Interviewer: What surface does this antibody Fv cover on its target, a Thoeris anti-defense Tad2 family protein from Leuconostoc?

The target sequence is: MRNINITEATKKALQSGRGITRPDFIKNTKYGLWFLPTKSTLGYLIIDNKEITPLWQPSANDIIANDWIVYG

The starting design is: VH: QVQLVQSGAEVKKPGSSVKVSCKASGGSFSLSIFSWVRQAPGQGLEWMGGIRTVADDTNYAQKFQGRVTITADESTSTAYMELSSLRSEDTAVYYCARLWLKPPGDDDEYDNRGYIWGQGTTVTVSS VL: QSALTQPASVSASPGQSITISCTGTSSDVEDMDFVSWYQQHPGKAPKLLIFDVSNRASGVSHRFSGSKSGNTASLTISGLQAEDEADYYCASEAYDFSLVFGTGTKVTVL

This is the structural model for those sequences.
């Protein structure tokens, strides 16, 4: 998948039912950290292997980044 | 190994309901999309709807909205599809199919980020 | 959501190559980034061949390959064998994890 902004990545992820991530989230964690968008008040789910946590809190740098990919 | 085993064939009368089960083994049940697809005799594949288990959200094809209910039970690793108000044109083979949401390049099965299918359940609707 | 268009049938002799097209007609399908291909023998469930346009599923012969150009995805079967005689369906993952299937292609090995 091409590197894209968070808006485009989220739209494609919702289309496919998959998630999003950035290279740093893959490279800097043991299992590859990624985020599953929902249309509910759960927001984006944080996926760390088998651990799932709702309500991801992105940094400002995550919001403006252009290296997002569809993942999962 | 990811496997899906569906409940047995059913014969139903018009106006009744059918509930088909789909028992999953292997992979993560919670990190899955379960889709239900039917195939009328001699026809192609038709998506009916699906459920994303971890988010517990559903989407139904417009054609089946109001007649289909898709649920999942993590404790038994089983997805269900119930179709109500059956008609003769609902005679078909009903498949469950599972997409396992996982990172590529893991130590597990390399992979299959597409749908893996159950064996199908024949539903016959006749008077 | 409209079905993806496939040729109704394709036939060829053993050892030849065939290509099956799969064309979308809606804007949601024009990306075609999440196309998969399924093989279905008579009386059996569909079997995954290709996912995400060009990735072969585990255990699938390298004789199967996938590609896309614009709003058309293609499945190529090289070195055609008798066991390849089956129905083939493309599917595109579409809005909100829905699926849009192609119309299906019957492959006959002469």
């Amino acid at each position: 998948m091409r590197n894209i902004n968070i808006t485009e990545a989220t739209k494609k992820a919702l289309q496919s039912g998959r998630g999003i991530t950035r290279p740093d989230f893959i490279k800097n964690t043991k299992y590859g950290l990624w985020f599953l968008p929902t249309k509910s008040t759960l927001g984006y789910l944080i996926i760390d292997n088998k651990e799932i946590t709702p309500l991801w809190q992105p940094s400002a740098n995550d919001i403006i980044a252009n290296d997002w990919i569809v993942y999962g | 190994q990811v496997q899906l085993v569906q409940s047995g064939a059913e014969v139903k009368k018009p106006g009744s309901s059918v509930k088909v089960s789909c028992k999953a083994s292997g992979g993560s049940f919670s990190l899955s999309i379960f889709s239900w697809v039917r195939q009328a005799p001699g026809q192609g594949l038709e998506w009916m709807g699906g459920i994303r288990t971890v988010a517990d959200d559903t989407n139904y094809a417009q054609k089946f909205q109001g007649r289909v209910t898709i649920t999942a039970d993590e404790s038994t690793s089983t997805a269900y599809m119930e179709l109500s108000s059956l008609r003769s044109e609902d005679t078909a083979v009903y498949y469950c199919a599972r997409l396992w949401l996982k990172p590529p390049g893991d130590d597990d099965e390399y992979d299959n980020r597409g749908y893996i299918w159950g064996q199908g359940t024949t539903v016959t609707v006749s008077s | 959501q409209s079905a993806l268009t496939q040729p109704a049938s394709v036939s060829a002799s053993p050892g030849q190559s065939i290509t099956i097209s799969c064309t979308g007609t809606s804007s949601d399908v024009e990306d075609m980034d999440f196309v998969s291909w399924y093989q279905q023998h008579p009386g059996k469930a569909p079997k995954l061949l290709i996912f995400d346009v060009s990735n072969r599923a585990s255990g699938v012969s390298h004789r199967f390959s996938g590609s896309k150009s614009g709003n058309t995805a293609s499945l190529t079967i090289s070195g055609l064998q008798a066991e390849d005689e089956a129905d083939y369906y493309c599917a595109s993952e579409a809005y909100d994890f829905s699926l849009v299937f192609g119309t299906g292609t019957k492959v006959t090995v002469l």

Designer: With each chain numbered sequentially, the light chain covers a target helix carrying Lys12, Gln15 and Ser16, plus Lys39 in a loop. The heavy chain covers hydrophobic strand residues, including Trp34, Leu45, Ile52 and Tyr71. Both meet the target loop holding Gly17 and Arg18. All structures and effects on binding here are computed, not measured.

Interviewer: What would you expect heavy-chain Arg52Pro to do to binding?

Designer: Probably weaken it greatly. This CDR-H2 arginine lies against target Gly17 and hydrogen-bonds to the backbone of Pro37. Proline cannot donate that bond and may distort the loop, though the variant has no reliable pose to confirm this.

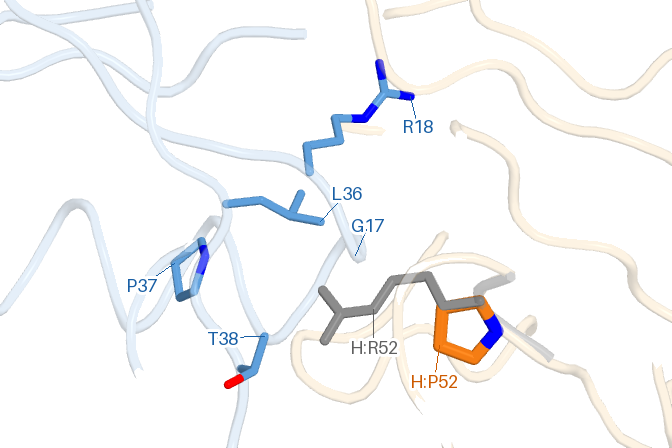
Heavy-chain Arg52Pro overlaid on the earlier pose near target Gly17 and Pro37, with the old side chain gray, the new orange and target residues blue. Each close-up shows one of several predicted models, with close polar atoms joined by dashes; the text follows the consensus of the predictions, so the two can differ.

Interviewer: Is heavy-chain Leu101Asp with light-chain Phe34Asn/Asp52Glu beneficial, detrimental or neutral?

Designer: Strongly detrimental, by prediction. All three original residues meet target Arg18: the leucine in CDR-H3 and phenylalanine in CDR-L1 through packing, the aspartate in CDR-L2 through a salt bridge. Losing nonpolar cover may hurt, but the placement is uncertain and no single mutation can be blamed.

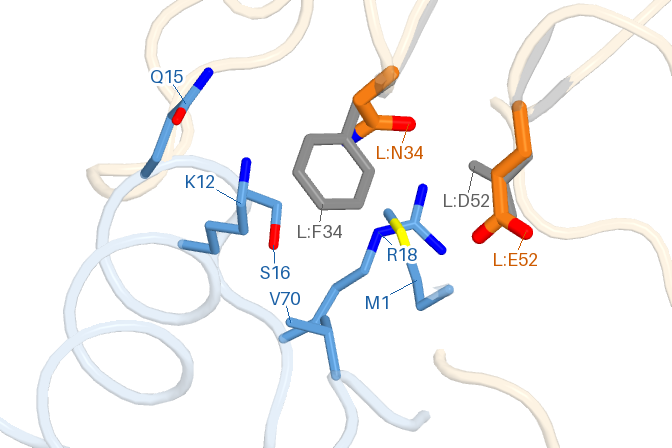
Light-chain Phe34Asn/Asp52Glu overlaid on the earlier pose near target Ser16 and Arg18.

Interviewer: How does light-chain Tyr95Gln rank against the starting design?

Designer: Above it in predicted binding, so it becomes the current lead. The CDR-L3 tyrosine hydrogen-bonds to target Lys39, whereas glutamine only grazes Gln15. Light-chain Asp96 loses a backbone bond to target Leu14, while light-chain Phe97 gains packing on Gly17. Perhaps the smaller residue lets the loop settle better.

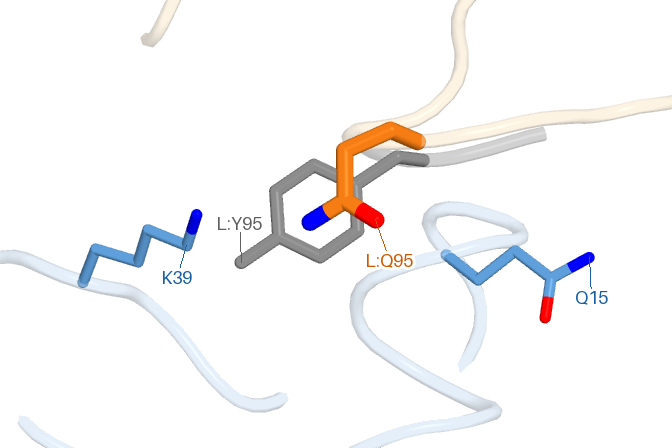
Light-chain Tyr95Gln with target Gln15 and Lys39.

Interviewer: Explain what heavy-chain Leu31Ile/Leu101Arg/Lys102Arg does to binding.

Designer: It severely impairs modelled binding. In the current lead, Leu31 in CDR-H1 rests on target Ile47, Leu101 rests on Arg18, and Lys102 skims Gly72. An arginine beside target Arg18 could be repelled, but with several mutations and no dependable pose, that is conjecture.

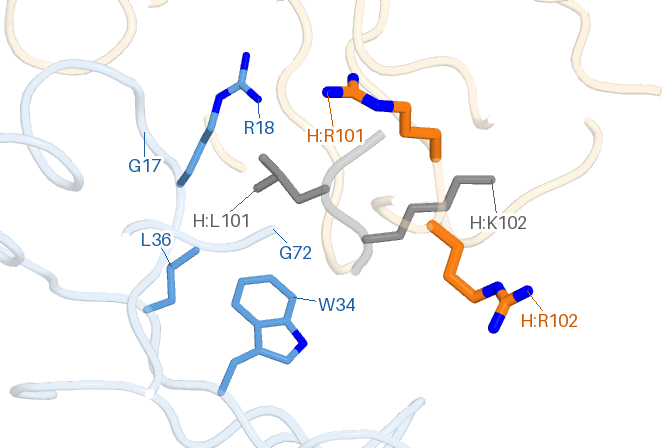
Heavy-chain Leu101Arg/Lys102Arg overlaid on the earlier pose near target Arg18 and Gly72.

Interviewer: Is light-chain Asp96Glu bad news for binding?

Designer: Yes, the prediction is weaker binding. Both acids form a salt bridge from CDR-L3 to target Lys39, but light-chain Phe34 loses its packing on Gln15. The longer side chain may nudge the neighbouring loops, so charge alone seems insufficient.

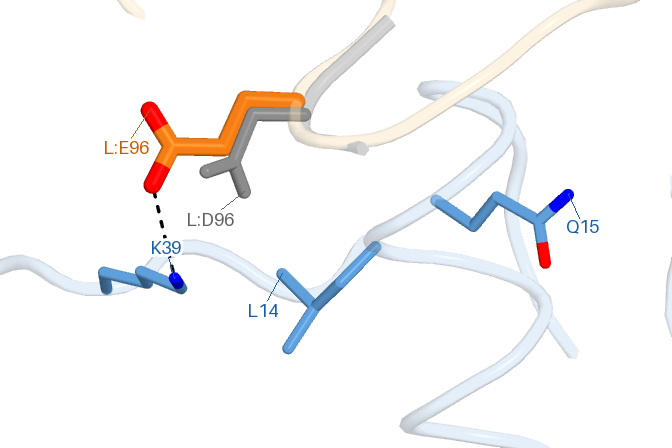
Light-chain Asp96Glu with target Leu14, Gln15 and Lys39.

Interviewer: What does heavy-chain Leu101Val with light-chain Phe34Tyr/Gln95His do to affinity?

Designer: It sharply reduces predicted affinity. Valine shortens the side chain lying on target Arg18, and tyrosine adds a hydroxyl to a ring nestled among Gln15, Ser16, Arg18 and Val70. Histidine replaces a glutamine that makes little contact. The fit may be tight here, but no trustworthy pose emerges and the effects cannot be separated.

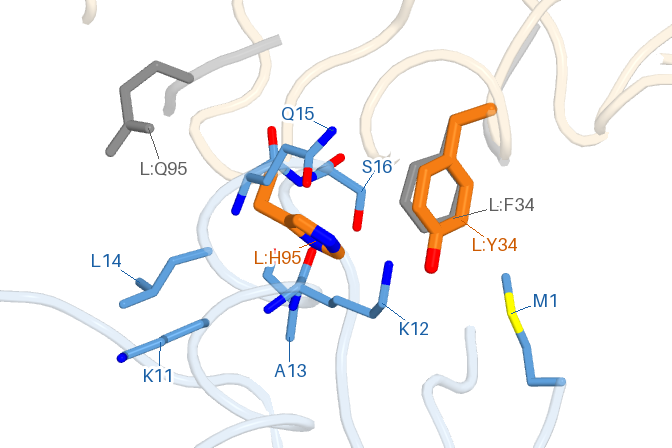
Light-chain Phe34Tyr/Gln95His overlaid on the earlier pose near target Lys12, Gln15 and Ser16.

Interviewer: What would you expect from light-chain Asp33Ser?

Designer: Probably no real change, so the current lead stays. This CDR-L1 position gives up its salt bridge to target Lys12, which serine only brushes. Light-chain Asp31 also pairs with that lysine and gains a backbone hydrogen bond to Gln15, which may compensate.

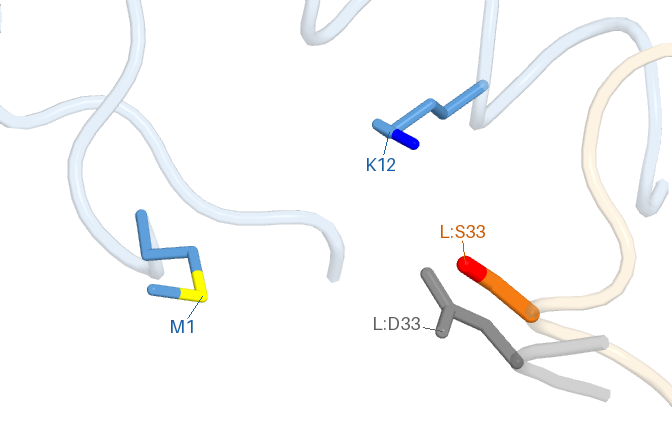
Light-chain Asp33Ser with target Met1 and Lys12.

Interviewer: Which label suits heavy-chain Ala55Pro?

Designer: Detrimental, with a large predicted loss. The CDR-H2 alanine lightly touches target Leu36, Thr38, Leu42 and Leu45. Proline packs against Thr38, but heavy-chain Val54 loses Leu45, and light-chain Phe34 and Phe97 lose packing on Gln15 and Gly17. Its rigid backbone may disturb how the whole Fv sits.

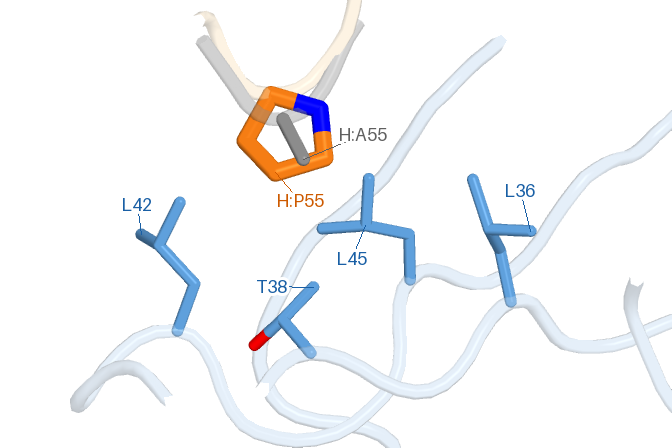
Heavy-chain Ala55Pro with target Leu36, Thr38, Leu42 and Leu45.

Interviewer: Where does light-chain Phe34Pro rank against the current lead?

Designer: Below it in the model. Proline keeps none of the ring's steady contacts with target Gln15, Ser16, Arg18 and Val70. Salt bridges also vanish, from light-chain Asp31 and Asp33 to Lys12 and from light-chain Asp52 to Arg18. The phenylalanine plausibly both fills space and helps position those acids.

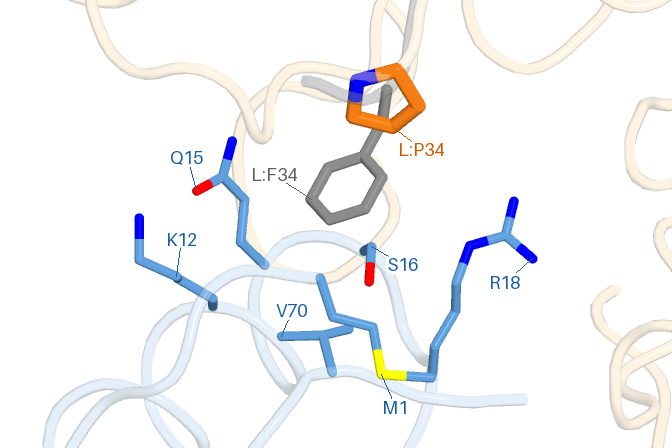
Light-chain Phe34Pro with target Lys12, Gln15, Ser16, Arg18 and Val70.

Interviewer: Explain the effect of heavy-chain Pro103Ser.

Designer: It leaves computed binding about unchanged and is not kept. The CDR-H3 proline sits against target Tyr71, while serine makes only glancing contact with Trp34, Asn49 and Tyr71. Heavy-chain Pro104 picks up target Gly32, perhaps offsetting the loss.

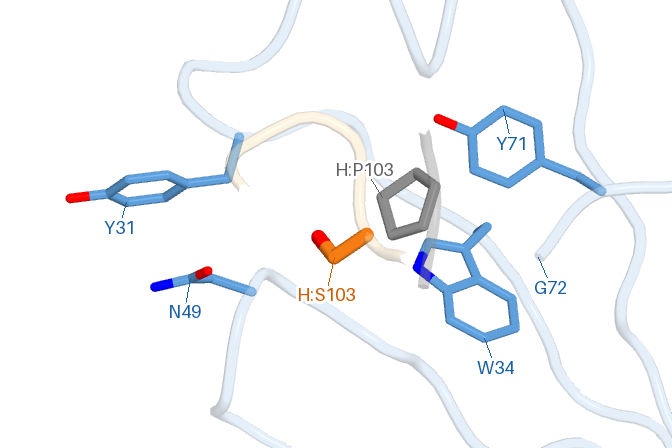
Heavy-chain Pro103Ser with target Trp34, Asn49 and Tyr71.

Interviewer: Is heavy-chain Leu101Ala bad news?

Designer: Yes, very bad for predicted binding. The leucine's packing on target Arg18 gives way to alanine on Gly72, and the Fv shifts. Heavy-chain Leu31 gains target Trp34, but heavy-chain Arg52 loses Gly17 and Pro37, and heavy-chain Pro103 loses Tyr71. This lone mutation suggests the leucine anchors the pose, consistent with the earlier rounds that replace it.

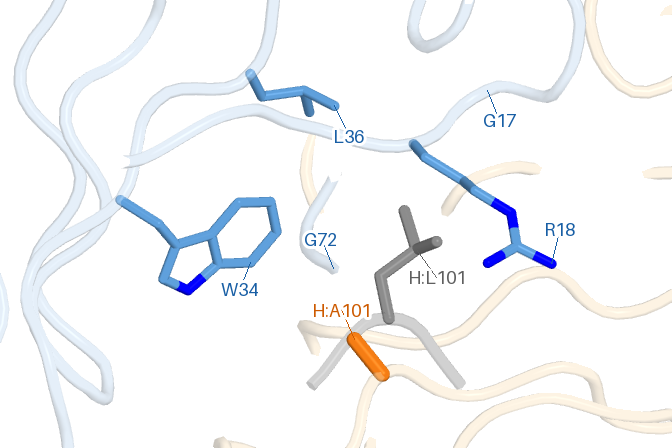
Heavy-chain Leu101Ala with target Gly17, Arg18 and Gly72.

Interviewer: What happens to affinity with heavy-chain Ser30Arg/Pro103Asp and light-chain Glu93Phe?

Designer: Predicted affinity rises, and this becomes the current lead. Arg30 in CDR-H1 packs on target Ile52, which serine hardly reaches. Asp103 trades packing on Tyr71 for a hydrogen bond to Trp34. Phe93 in CDR-L3 gives up a salt bridge to Arg18, keeps the backbone bond to Gln15, and covers Gln15 as well as Ser16. Heavy-chain Leu31 loses target Ile47, while light-chain Asp31 and Phe97 gain backbone bonds to the helix. Closer packing may outweigh the lost charge pair, but the credit belongs to the set.

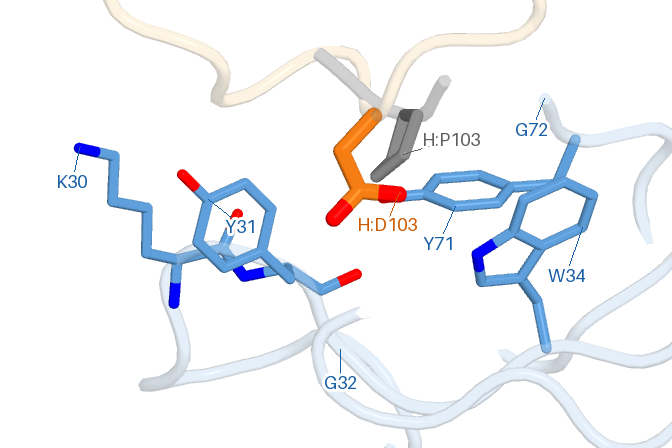
Heavy-chain Pro103Asp with target Tyr31, Trp34 and Tyr71.

Interviewer: What would you expect light-chain Asp96His to do?

Designer: Probably weaken binding. Histidine still lies against target Lys39 but, being mostly uncharged, forms no salt bridge. Heavy-chain Arg30 also loses Ile52, and light-chain Asp31 loses its bond to Gln15, suggesting effects beyond the mutated site.

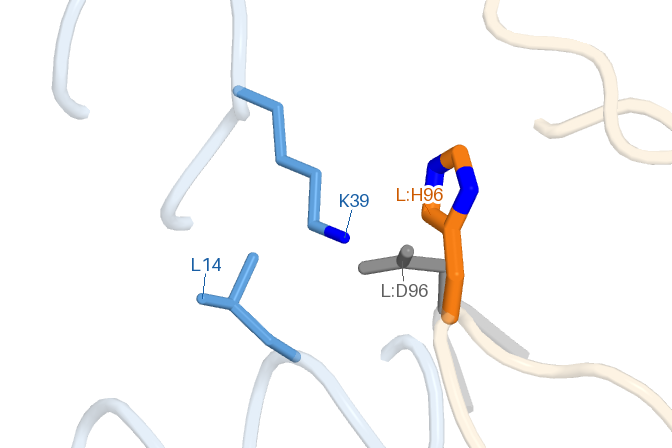
Light-chain Asp96His with target Leu14 and Lys39.

Interviewer: Is heavy-chain Val54Ala beneficial, detrimental or neutral?

Designer: Beneficial in the prediction, making it the current lead. The CDR-H2 valine presses on target Leu36, Leu45 and Ile52, which alanine merely grazes. Heavy-chain Leu31 regains target Ile47, while heavy-chain Arg113 loses its bond to Gly72. Less bulk may let the heavy chain seat better, though the contacts do not clearly explain the gain.

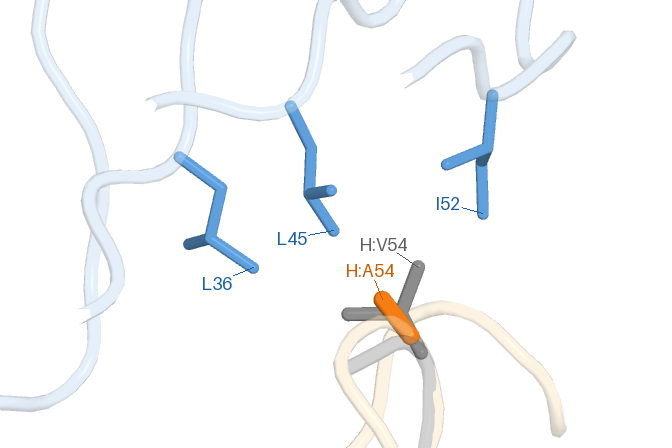
Heavy-chain Val54Ala with target Leu36, Leu45 and Ile52.

Interviewer: How does light-chain Asp96Ile rank against the current lead?

Designer: Below it in predicted binding. Isoleucine packs against target Lys39 without pairing with its charge, and light-chain Asp31 and Phe34 lose contacts with Gln15. Taken with glutamate and histidine, this suggests the position needs both negative charge and short reach.

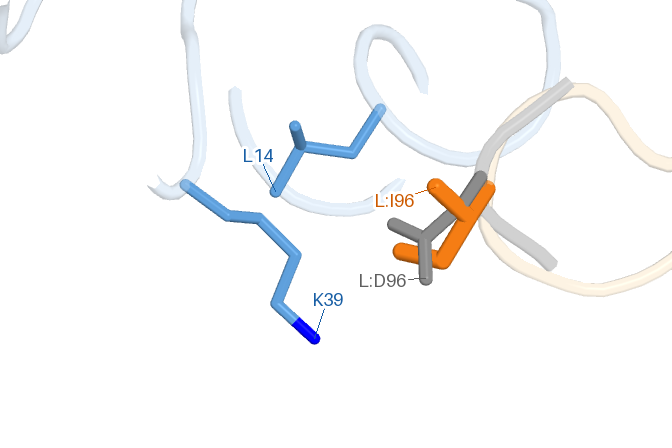
Light-chain Asp96Ile with target Leu14 and Lys39.

Interviewer: Which design is best overall?

Designer: The one carrying heavy-chain Ser30Arg/Val54Ala/Pro103Asp and light-chain Glu93Phe/Tyr95Gln. It is predicted to bind far better than the start, with a confidently modelled interface.

Its sequence is: VH: QVQLVQSGAEVKKPGSSVKVSCKASGGSFRLSIFSWVRQAPGQGLEWMGGIRTAADDTNYAQKFQGRVTITADESTSTAYMELSSLRSEDTAVYYCARLWLKDPGDDDEYDNRGYIWGQGTTVTVSS VL: QSALTQPASVSASPGQSITISCTGTSSDVEDMDFVSWYQQHPGKAPKLLIFDVSNRASGVSHRFSGSKSGNTASLTISGLQAEDEADYYCASFAQDFSLVFGTGTKVTVL

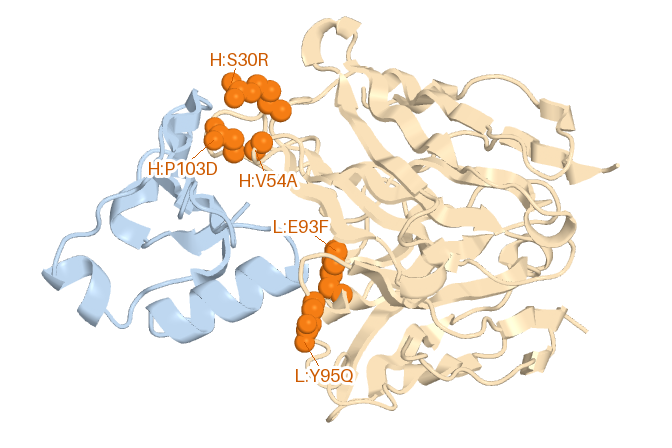
The whole final complex, with the target pale blue, the binder pale orange and side chains that differ from the start as orange spheres.

Interviewer: What does this target want from a binder?

Designer: The predictions favor nonpolar cover around the target's helix and following loop: heavy-chain Leu101 on Arg18, and light-chain Phe34 against Gln15 and Ser16. They also favor heavy-chain Arg52 reaching the backbone of Pro37, and a short acid at light-chain 96 facing Lys39.

Smaller residues are preferred at heavy-chain 54 and light-chain 95, namely alanine and glutamine. Heavy-chain Arg30 and Asp103 with light-chain Phe93 are favored as a group, while light-chain 33 and heavy-chain 103 each tolerate serine.

The predictions argue against shrinking heavy-chain Leu101, lengthening or neutralizing light-chain Asp96, and placing proline at heavy-chain 52 or 55 or light-chain 34.